The iron transport protein FeoA (ferrous iron transport protein A) from a Chloroflexaceae bacterium presents a site of mixed chemistry. Proline, leucine and isoleucine side chains lie close to acidic and basic ones, so a binder must cover nonpolar surface while finding partners for any polar groups it buries. The binder here is a nanobody of 118 residues. Nothing below rests on measurement: every structure and every effect on binding is a prediction.

Target sequence: MSDTPQPAPSSPLIPLSLIACGQWVRVRDVTADAKSSHRLQDLGIVRGARLRMVQDDGRLLLVAVGDTRIGLARGLAQRVRVQIEEECAA

Starting nanobody sequence: QVQLVETGGGLVQAGGSLRLSCATSGFISSAPLRGWYRQAPGKERELVASINNGGNIYYADSVKGRFTISRDNAKNTISLEMNSLKPDDTAVYYCNIYDLRRASGTNWGQGTQVTVSS

Residues are numbered sequentially along each chain, without an antibody numbering scheme. Replacements are always in the nanobody, and target residues are marked as such. Each variant is built on, and compared with, the parent sequence, meaning the best design up to that point.

In the starting model, Leu33, Leu47, Tyr58, Tyr98 and Ala103 supply nonpolar contacts. Asn56, Tyr58 and the backbone of Leu100 form hydrogen bonds, and framework Asp61 pairs with target Arg79, which also lies near the like charge of nanobody Lys64.

## Variant 1: position 33

Modelling Leu33→Phe suggests much poorer binding to the target. In the parent, this CDR1 leucine rests against target Ile14 and Leu18, whereas the variant finds no reliable binding arrangement. Phenylalanine is also hydrophobic, so the likely difficulty is shape: a larger, rigid ring may not fit where a branched chain does.

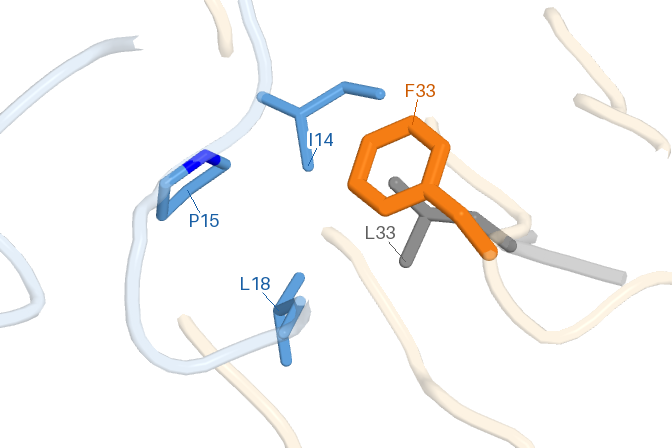
Leu33→Phe beside target Ile14, Pro15 and Leu18, with the old side chain in gray, the new one in orange and target residues in blue. Dashes in these pictures mark polar contacts in a single prediction; the text goes by what most predictions agree on, which may be fewer bonds.

## Variant 2: positions 52, 56 and 57

The combination Asn52→His, Asn56→Asp and Ile57→Tyr appears, in the model, to impair binding severely. Within CDR2, Asn52 and Ile57 only graze target Leu18, while Asn56 hydrogen-bonds to target Asp56 and Arg74. No dependable complex emerges. An aspartate facing target Asp56 could be repelled, although the two added rings may matter as much.

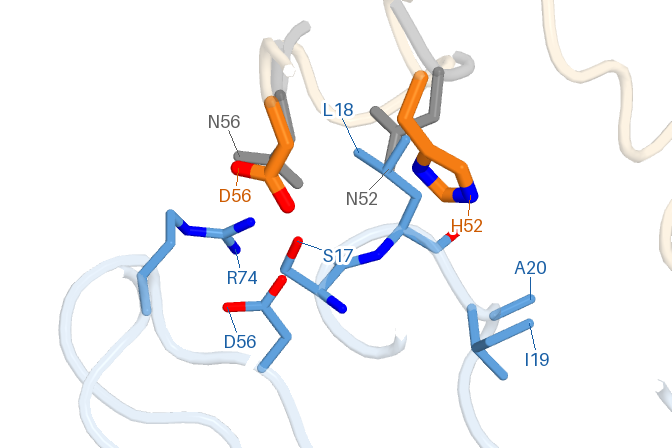
Asn56→Asp and Asn52→His, superimposed on the parent's pose, near target Leu18, Asp56 and Arg74.

## Variant 3: positions 56, 58 and 98

Comparing Asn56→Trp, Tyr58→Val and Tyr98→Leu with the parent sequence gives the parent a large predicted advantage. Tyr58 of CDR2 lies against target Pro15, Leu18 and Gln78 and hydrogen-bonds to target Arg81; Tyr98 of CDR3 covers target Pro12, Ile14 and Ile84. The variant's placement is uncertain. Valine has neither tyrosine's reach nor its hydroxyl, but its effect cannot be separated from the others.

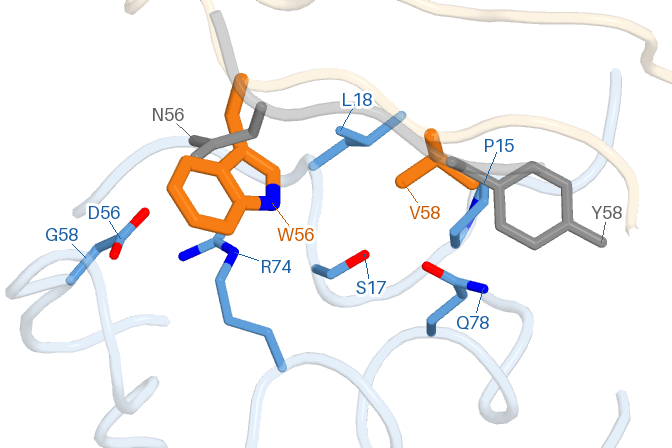
Tyr58→Val and Asn56→Trp with target Pro15, Leu18, Asp56, Arg74 and Gln78.

## Variant 4: positions 50 and 56

Applied together, Ser50→Asp and Asn56→Leu are predicted to be highly detrimental to binding. Ser50 of CDR2 sits at the edge of target Leu18, where a carboxylate might lose water without gaining a partner. Leucine cannot reproduce the hydrogen bonds of nanobody Asn56. Either could explain why no convincing complex forms.

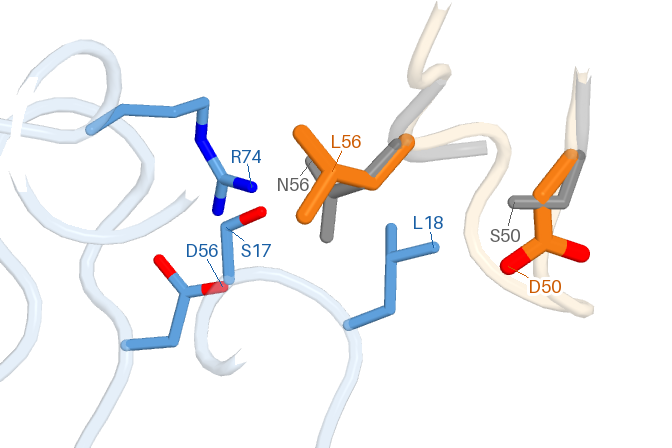
Asn56→Leu and Ser50→Asp, overlaid on the parent's pose, near target Ser17, Leu18, Asp56 and Arg74.

## Variant 5: positions 28, 56 and 106

Following Ile28→Thr, Asn56→Arg and Thr106→Asn, the target is expected to be bound better than by the parent sequence. Arg56 exchanges the old hydrogen bonds for a salt bridge with target Asp56 and lies against target Gly58 and Arg74, despite the latter's like charge. In CDR3, Asn106 reaches target Pro12 and hydrogen-bonds to the backbone of target Pro9, where threonine made no lasting contact.

Framework Trp108 also gains contacts with target Ala8 and Pro9, while Ala103 loses its contact with target Ile84. Position 28 in CDR1 has no steady partner before or after. The new contacts plausibly account for the gain, though no single replacement can be credited. All three pass into the new parent.

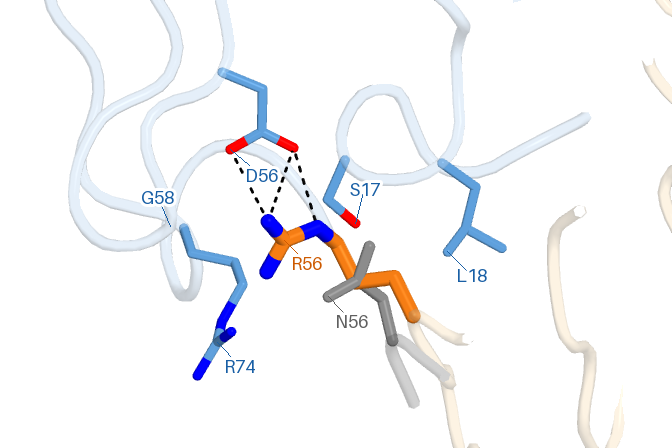
Asn56→Arg among target Ser17, Leu18, Asp56, Gly58 and Arg74.

## Variant 6: positions 58, 100 and 102

Modelling Tyr58→Asp, Leu100→Glu and Arg102→His suggests far weaker binding. In the parent's CDR3, Leu100 touches target Ile19 and hydrogen-bonds through its backbone to target Gln23, and Arg102 brushes target Ile84. The variant has no trustworthy pose. Putting carboxylates in place of two side chains that cover nonpolar surface is a likely cause.

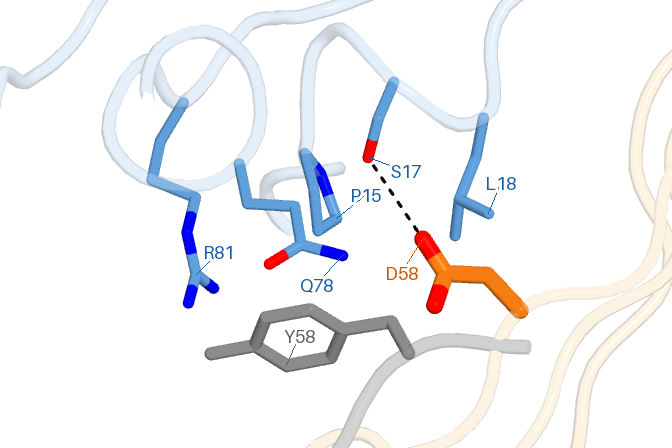
Tyr58→Asp near target Pro15, Leu18, Gln78 and Arg81.

## Variant 7: position 98

Tyr98→Trp appears to impair predicted binding greatly. Tyrosine fits against target Pro12, Ile14 and Ile84, but with tryptophan the model cannot place the nanobody with confidence. Since this is the only replacement, a reasonable inference is that the space cannot accept the wider, fused ring.

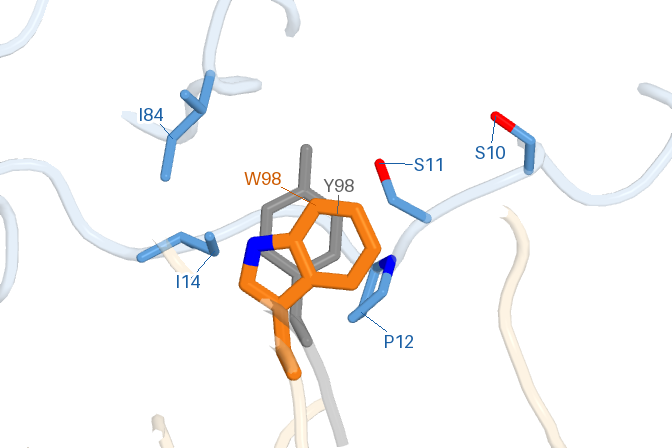
Tyr98→Trp with target Ser10, Ser11, Pro12, Ile14 and Ile84.

## Variant 8: positions 58, 98 and 102

Set against the parent sequence, Tyr58→Trp, Tyr98→Leu and Arg102→Tyr leave the predicted advantage with the parent. Trp58 still covers target Pro15 and Leu18 but loses target Gln78 and the hydrogen bond to target Arg81. Leu98 holds no steady contact, and Tyr102 merely skims target Gln23.

The nanobody also shifts. Framework Arg45 and Leu47 form backbone hydrogen bonds with target Leu13, and framework Glu44 bonds to target Gln83. Meanwhile Leu33 leaves target Ile14 and Leu18, and Asn52 loses a hydrogen bond to the backbone of target Leu18. The new bonds apparently fail to repay these losses.

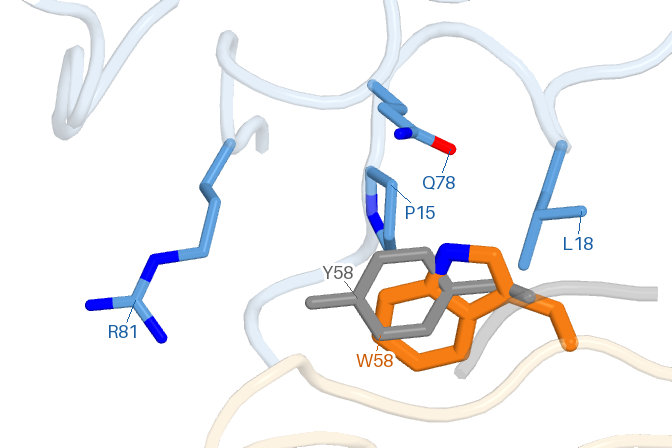
Tyr58→Trp beside target Pro15, Leu18, Gln78 and Arg81.

## Variant 9: positions 52, 56 and 101

In this binder, Asn52→Phe, Arg56→Asn and Arg101→Tyr are predicted to be strongly detrimental, and no reliable complex results. Phenylalanine cannot supply the side-chain hydrogen bond that an asparagine can offer the backbone of target Leu18, and Asn56 cannot form a salt bridge. Arg101 of CDR3 only grazes target Gln23 and Glu86 in the parent. The individual contributions remain unresolved.

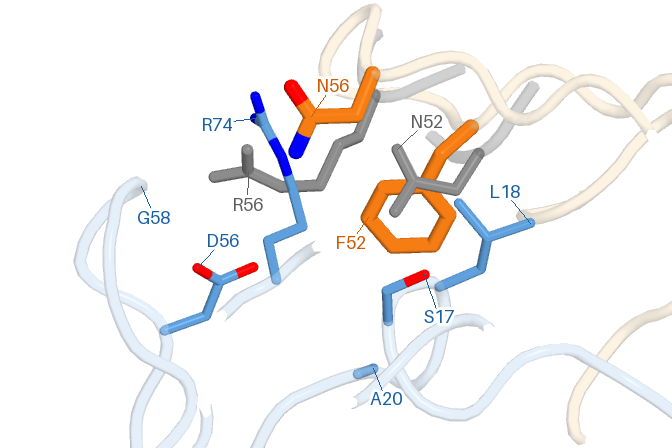
Arg56→Asn and Asn52→Phe, placed on the parent's pose, near target Leu18, Ala20, Asp56 and Arg74.

## Variant 10: positions 98 and 104

After Tyr98→Arg and Ser104→Thr, the target is predicted to be bound better than by the parent sequence. Of tyrosine's three partners, Arg98 keeps only target Ile14. Thr104 in CDR3 lightly touches target Ser11 and Glu86, where serine had no steady contact. Asn106 moves its hydrogen bond from target Pro9 to Ser11, and Trp108 releases target Ala8 and Pro9.

These contacts do not readily explain the gain. They do show that position 98 need not be aromatic; a slender, flexible chain may fit where tryptophan does not. Both replacements are carried forward.

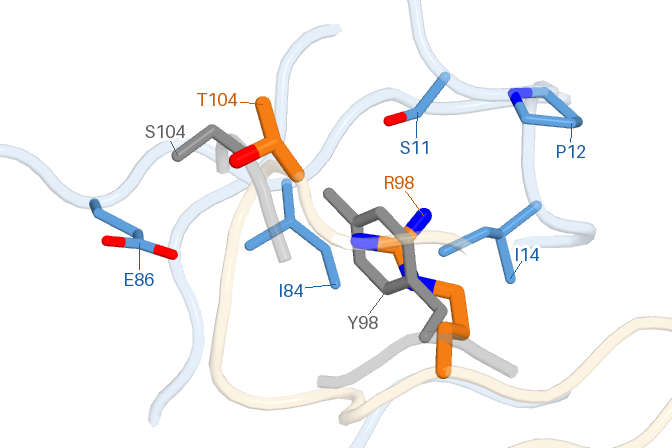
Tyr98→Arg and Ser104→Thr with target Ser11, Pro12, Ile14, Ile84 and Glu86.

## Variant 11: positions 58, 101 and 103

Modelling Tyr58→Asp, Arg101→Ser and Ala103→Asn suggests a steep fall in binding, with no credible pose. In the parent, Arg101 scarcely meets target Gln23, and Ala103 of CDR3 rests on target Ile84 and Glu86. Aspartate at 58 might seem a partner for target Arg81, but it cannot cover target Pro15 and Leu18 as a ring does. That may contribute both here and in variant 6.

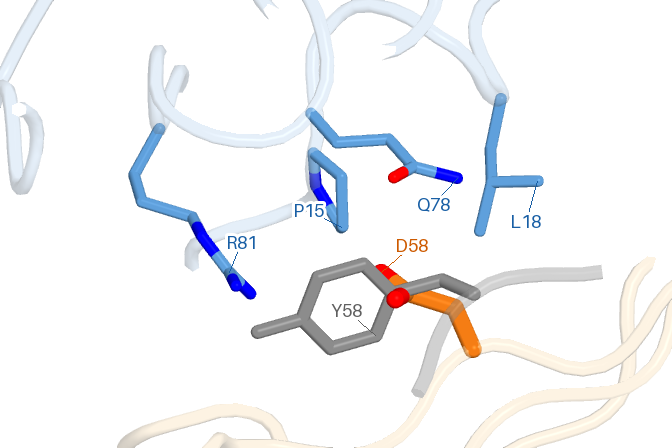
Tyr58→Asp facing target Pro15, Leu18, Gln78 and Arg81.

## Variant 12: positions 56, 58 and 103

Together, Arg56→Asn, Tyr58→His and Ala103→Glu appear to weaken modelled binding sharply. Asn56 gives up the salt bridge to target Asp56. His58 retains target Pro15, Leu18 and the hydrogen bond to Arg81, but no longer lies against target Gln78 or Arg81. Glu103 trades contact with target Ile84 and Glu86 for a hydrogen bond to target Ser11, and Asn106 slips off target Pro12. Reduced packing may outweigh the added bond.

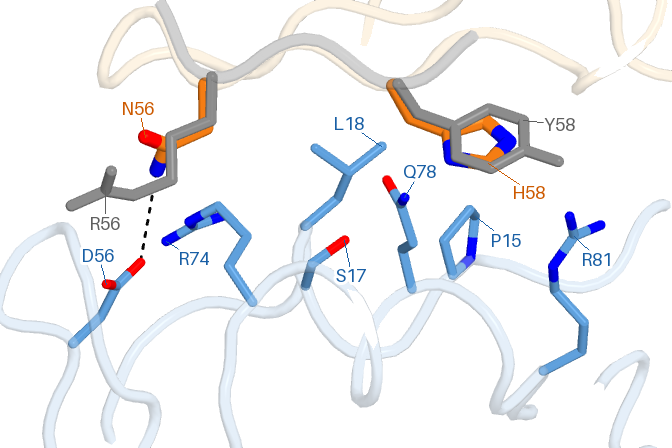
Tyr58→His and Arg56→Asn with target Pro15, Leu18, Asp56, Arg74, Gln78 and Arg81.

## Variant 13: position 56

Arg56→Asn alone, compared with the parent sequence, is roughly a tie in predicted binding. The salt bridge gives way to glancing contacts with target Ser17, Leu18, Asp56 and Arg74. The ion pair thus seems to add little here, perhaps because desolvation and the nearby target Arg74 offset its attraction. This points to His58, Glu103 or the combination as the trouble in variant 12. The parent keeps Arg56.

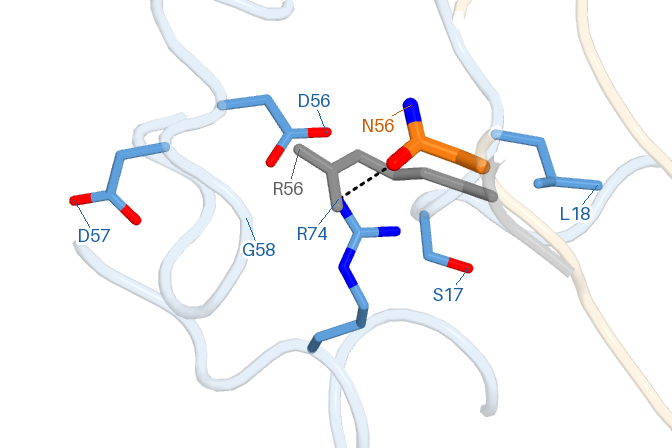
Arg56→Asn near target Ser17, Leu18, Asp56, Gly58 and Arg74.

## Variant 14: positions 52, 58 and 103

Introducing Asn52→Leu, Tyr58→Lys and Ala103→Arg is predicted to be very damaging to binding, and the complex is poorly defined. Leucine lacks an amide to bond with the backbone of target Leu18. Lysine would bring positive charge toward target Arg81, and arginine needs far more room than alanine beside target Ile84. Any of these could be responsible.

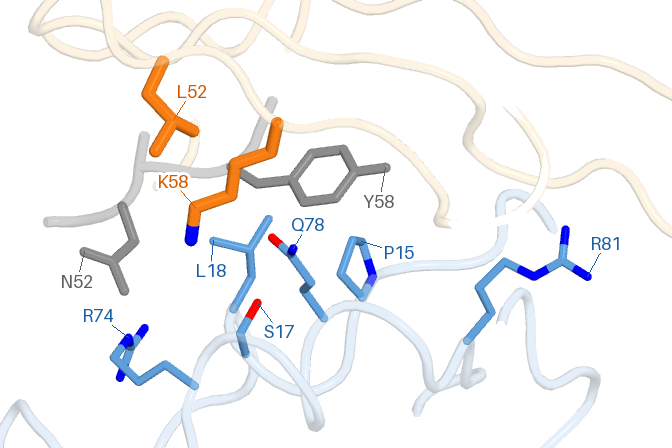
Tyr58→Lys and Asn52→Leu with target Pro15, Leu18, Arg74, Gln78 and Arg81.

## Variant 15: position 54

With Gly54→Asn, the target is expected to be bound better than by the parent sequence. This CDR2 glycine has no steady contact, and asparagine only just reaches target Ala20. The gain belongs to this one replacement, yet so light a touch hardly explains it; asparagine may also restrict the loop's flexibility. Asn54 joins the parent sequence.

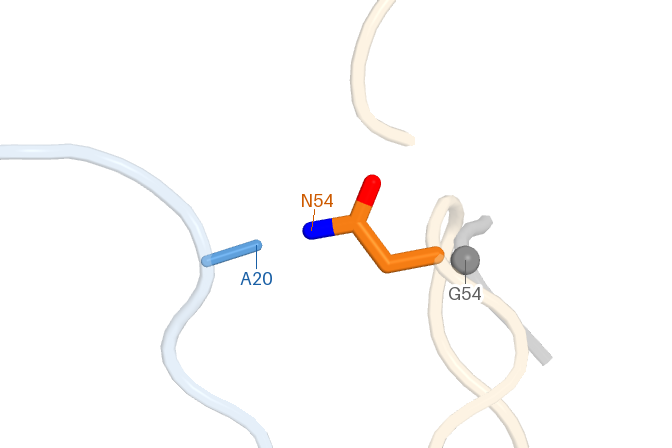
Gly54→Asn next to target Ala20.

## Variant 16: positions 31, 100 and 106

Modelling Ala31→Gly, Leu100→Ala and Asn106→Ser suggests greatly reduced binding, without a dependable pose. Ala31 in CDR1 has no steady partner, and the bond from Leu100 to target Gln23 uses backbone atoms that alanine also has. Asn106, however, touches target Ser11 and Pro12 and hydrogen-bonds to the former. Serine may be too short, or the three smaller residues may loosen the loops.

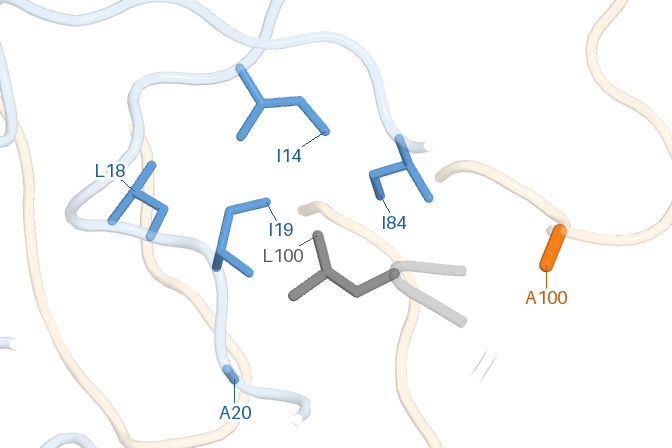
Leu100→Ala, superimposed on the parent's pose, near target Ile14, Leu18, Ile19, Ala20 and Ile84.

## Variant 17: positions 101 and 103

The pair Arg101→Tyr and Ala103→Thr appears to lower predicted binding substantially. Position 101 moves from target Cys88 to target Ala20 and Gln23. Thr103 keeps target Ile84 and adds target Glu85 and Glu86. The broader contact leaves the loss unexplained, although removing a positive charge near these glutamates could contribute.

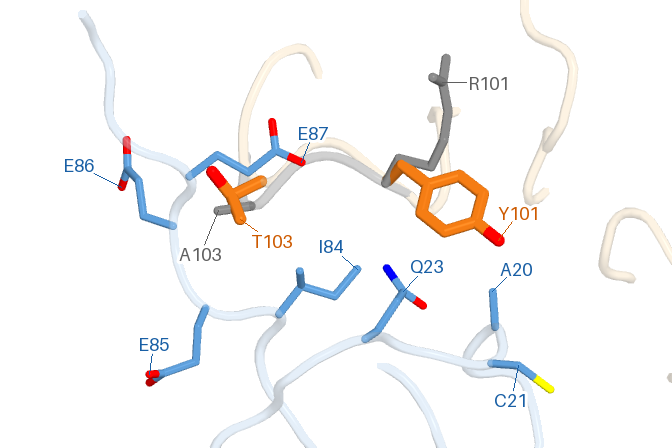
Arg101→Tyr and Ala103→Thr with target Ala20, Gln23, Ile84, Glu85 and Glu86.

## What the target asks of a binder

The best design is variant 15, which carries Ile28→Thr, Gly54→Asn, Asn56→Arg, Tyr98→Arg, Ser104→Thr and Thr106→Asn. Its interface is modelled with confidence, and it is predicted to bind far better than the starting nanobody.

Final nanobody sequence: QVQLVETGGGLVQAGGSLRLSCATSGFTSSAPLRGWYRQAPGKERELVASINNNGRIYYADSVKGRFTISRDNAKNTISLEMNSLKPDDTAVYYCNIRDLRRATGNNWGQGTQVTVSS

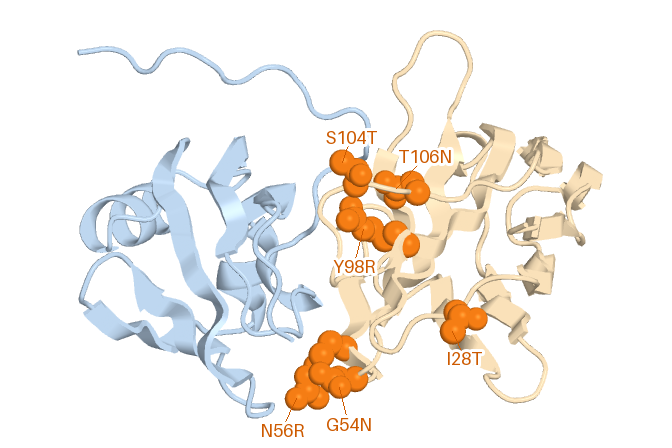
The whole final complex, with the target in pale blue, the nanobody in pale orange and side chains that differ from the start as orange spheres.

The predictions favor closely fitted cover for the target's nonpolar stretch: Leu33 on target Ile14 and Leu18, Leu47 on target Pro15, and framework Tyr37 and Trp108 on target Pro12. Tyr58 combines a ring for target Pro15 and Leu18 with a hydrogen bond to target Arg81. Every variant lacking it fares worse, although each also carries other replacements.

Around this core, the models favor amides at 52 and 106, bonding to the target's Leu18 backbone and Ser11, and asparagine at 54. The nanobody's Asp61 pairs with target Arg79 and its Leu100 backbone with target Gln23. Position 56 accepts arginine or asparagine, while arginine serves at 98 and 101 and a small alanine at 103, beside target Ile84.

The clearest things to avoid are phenylalanine at 33 and tryptophan at 98. Combined replacements also caution against charge at 58, losing the amide at 52 and enlarging 103. On this surface, predicted binding seems to depend more on fit than on added bulk or extra contacts.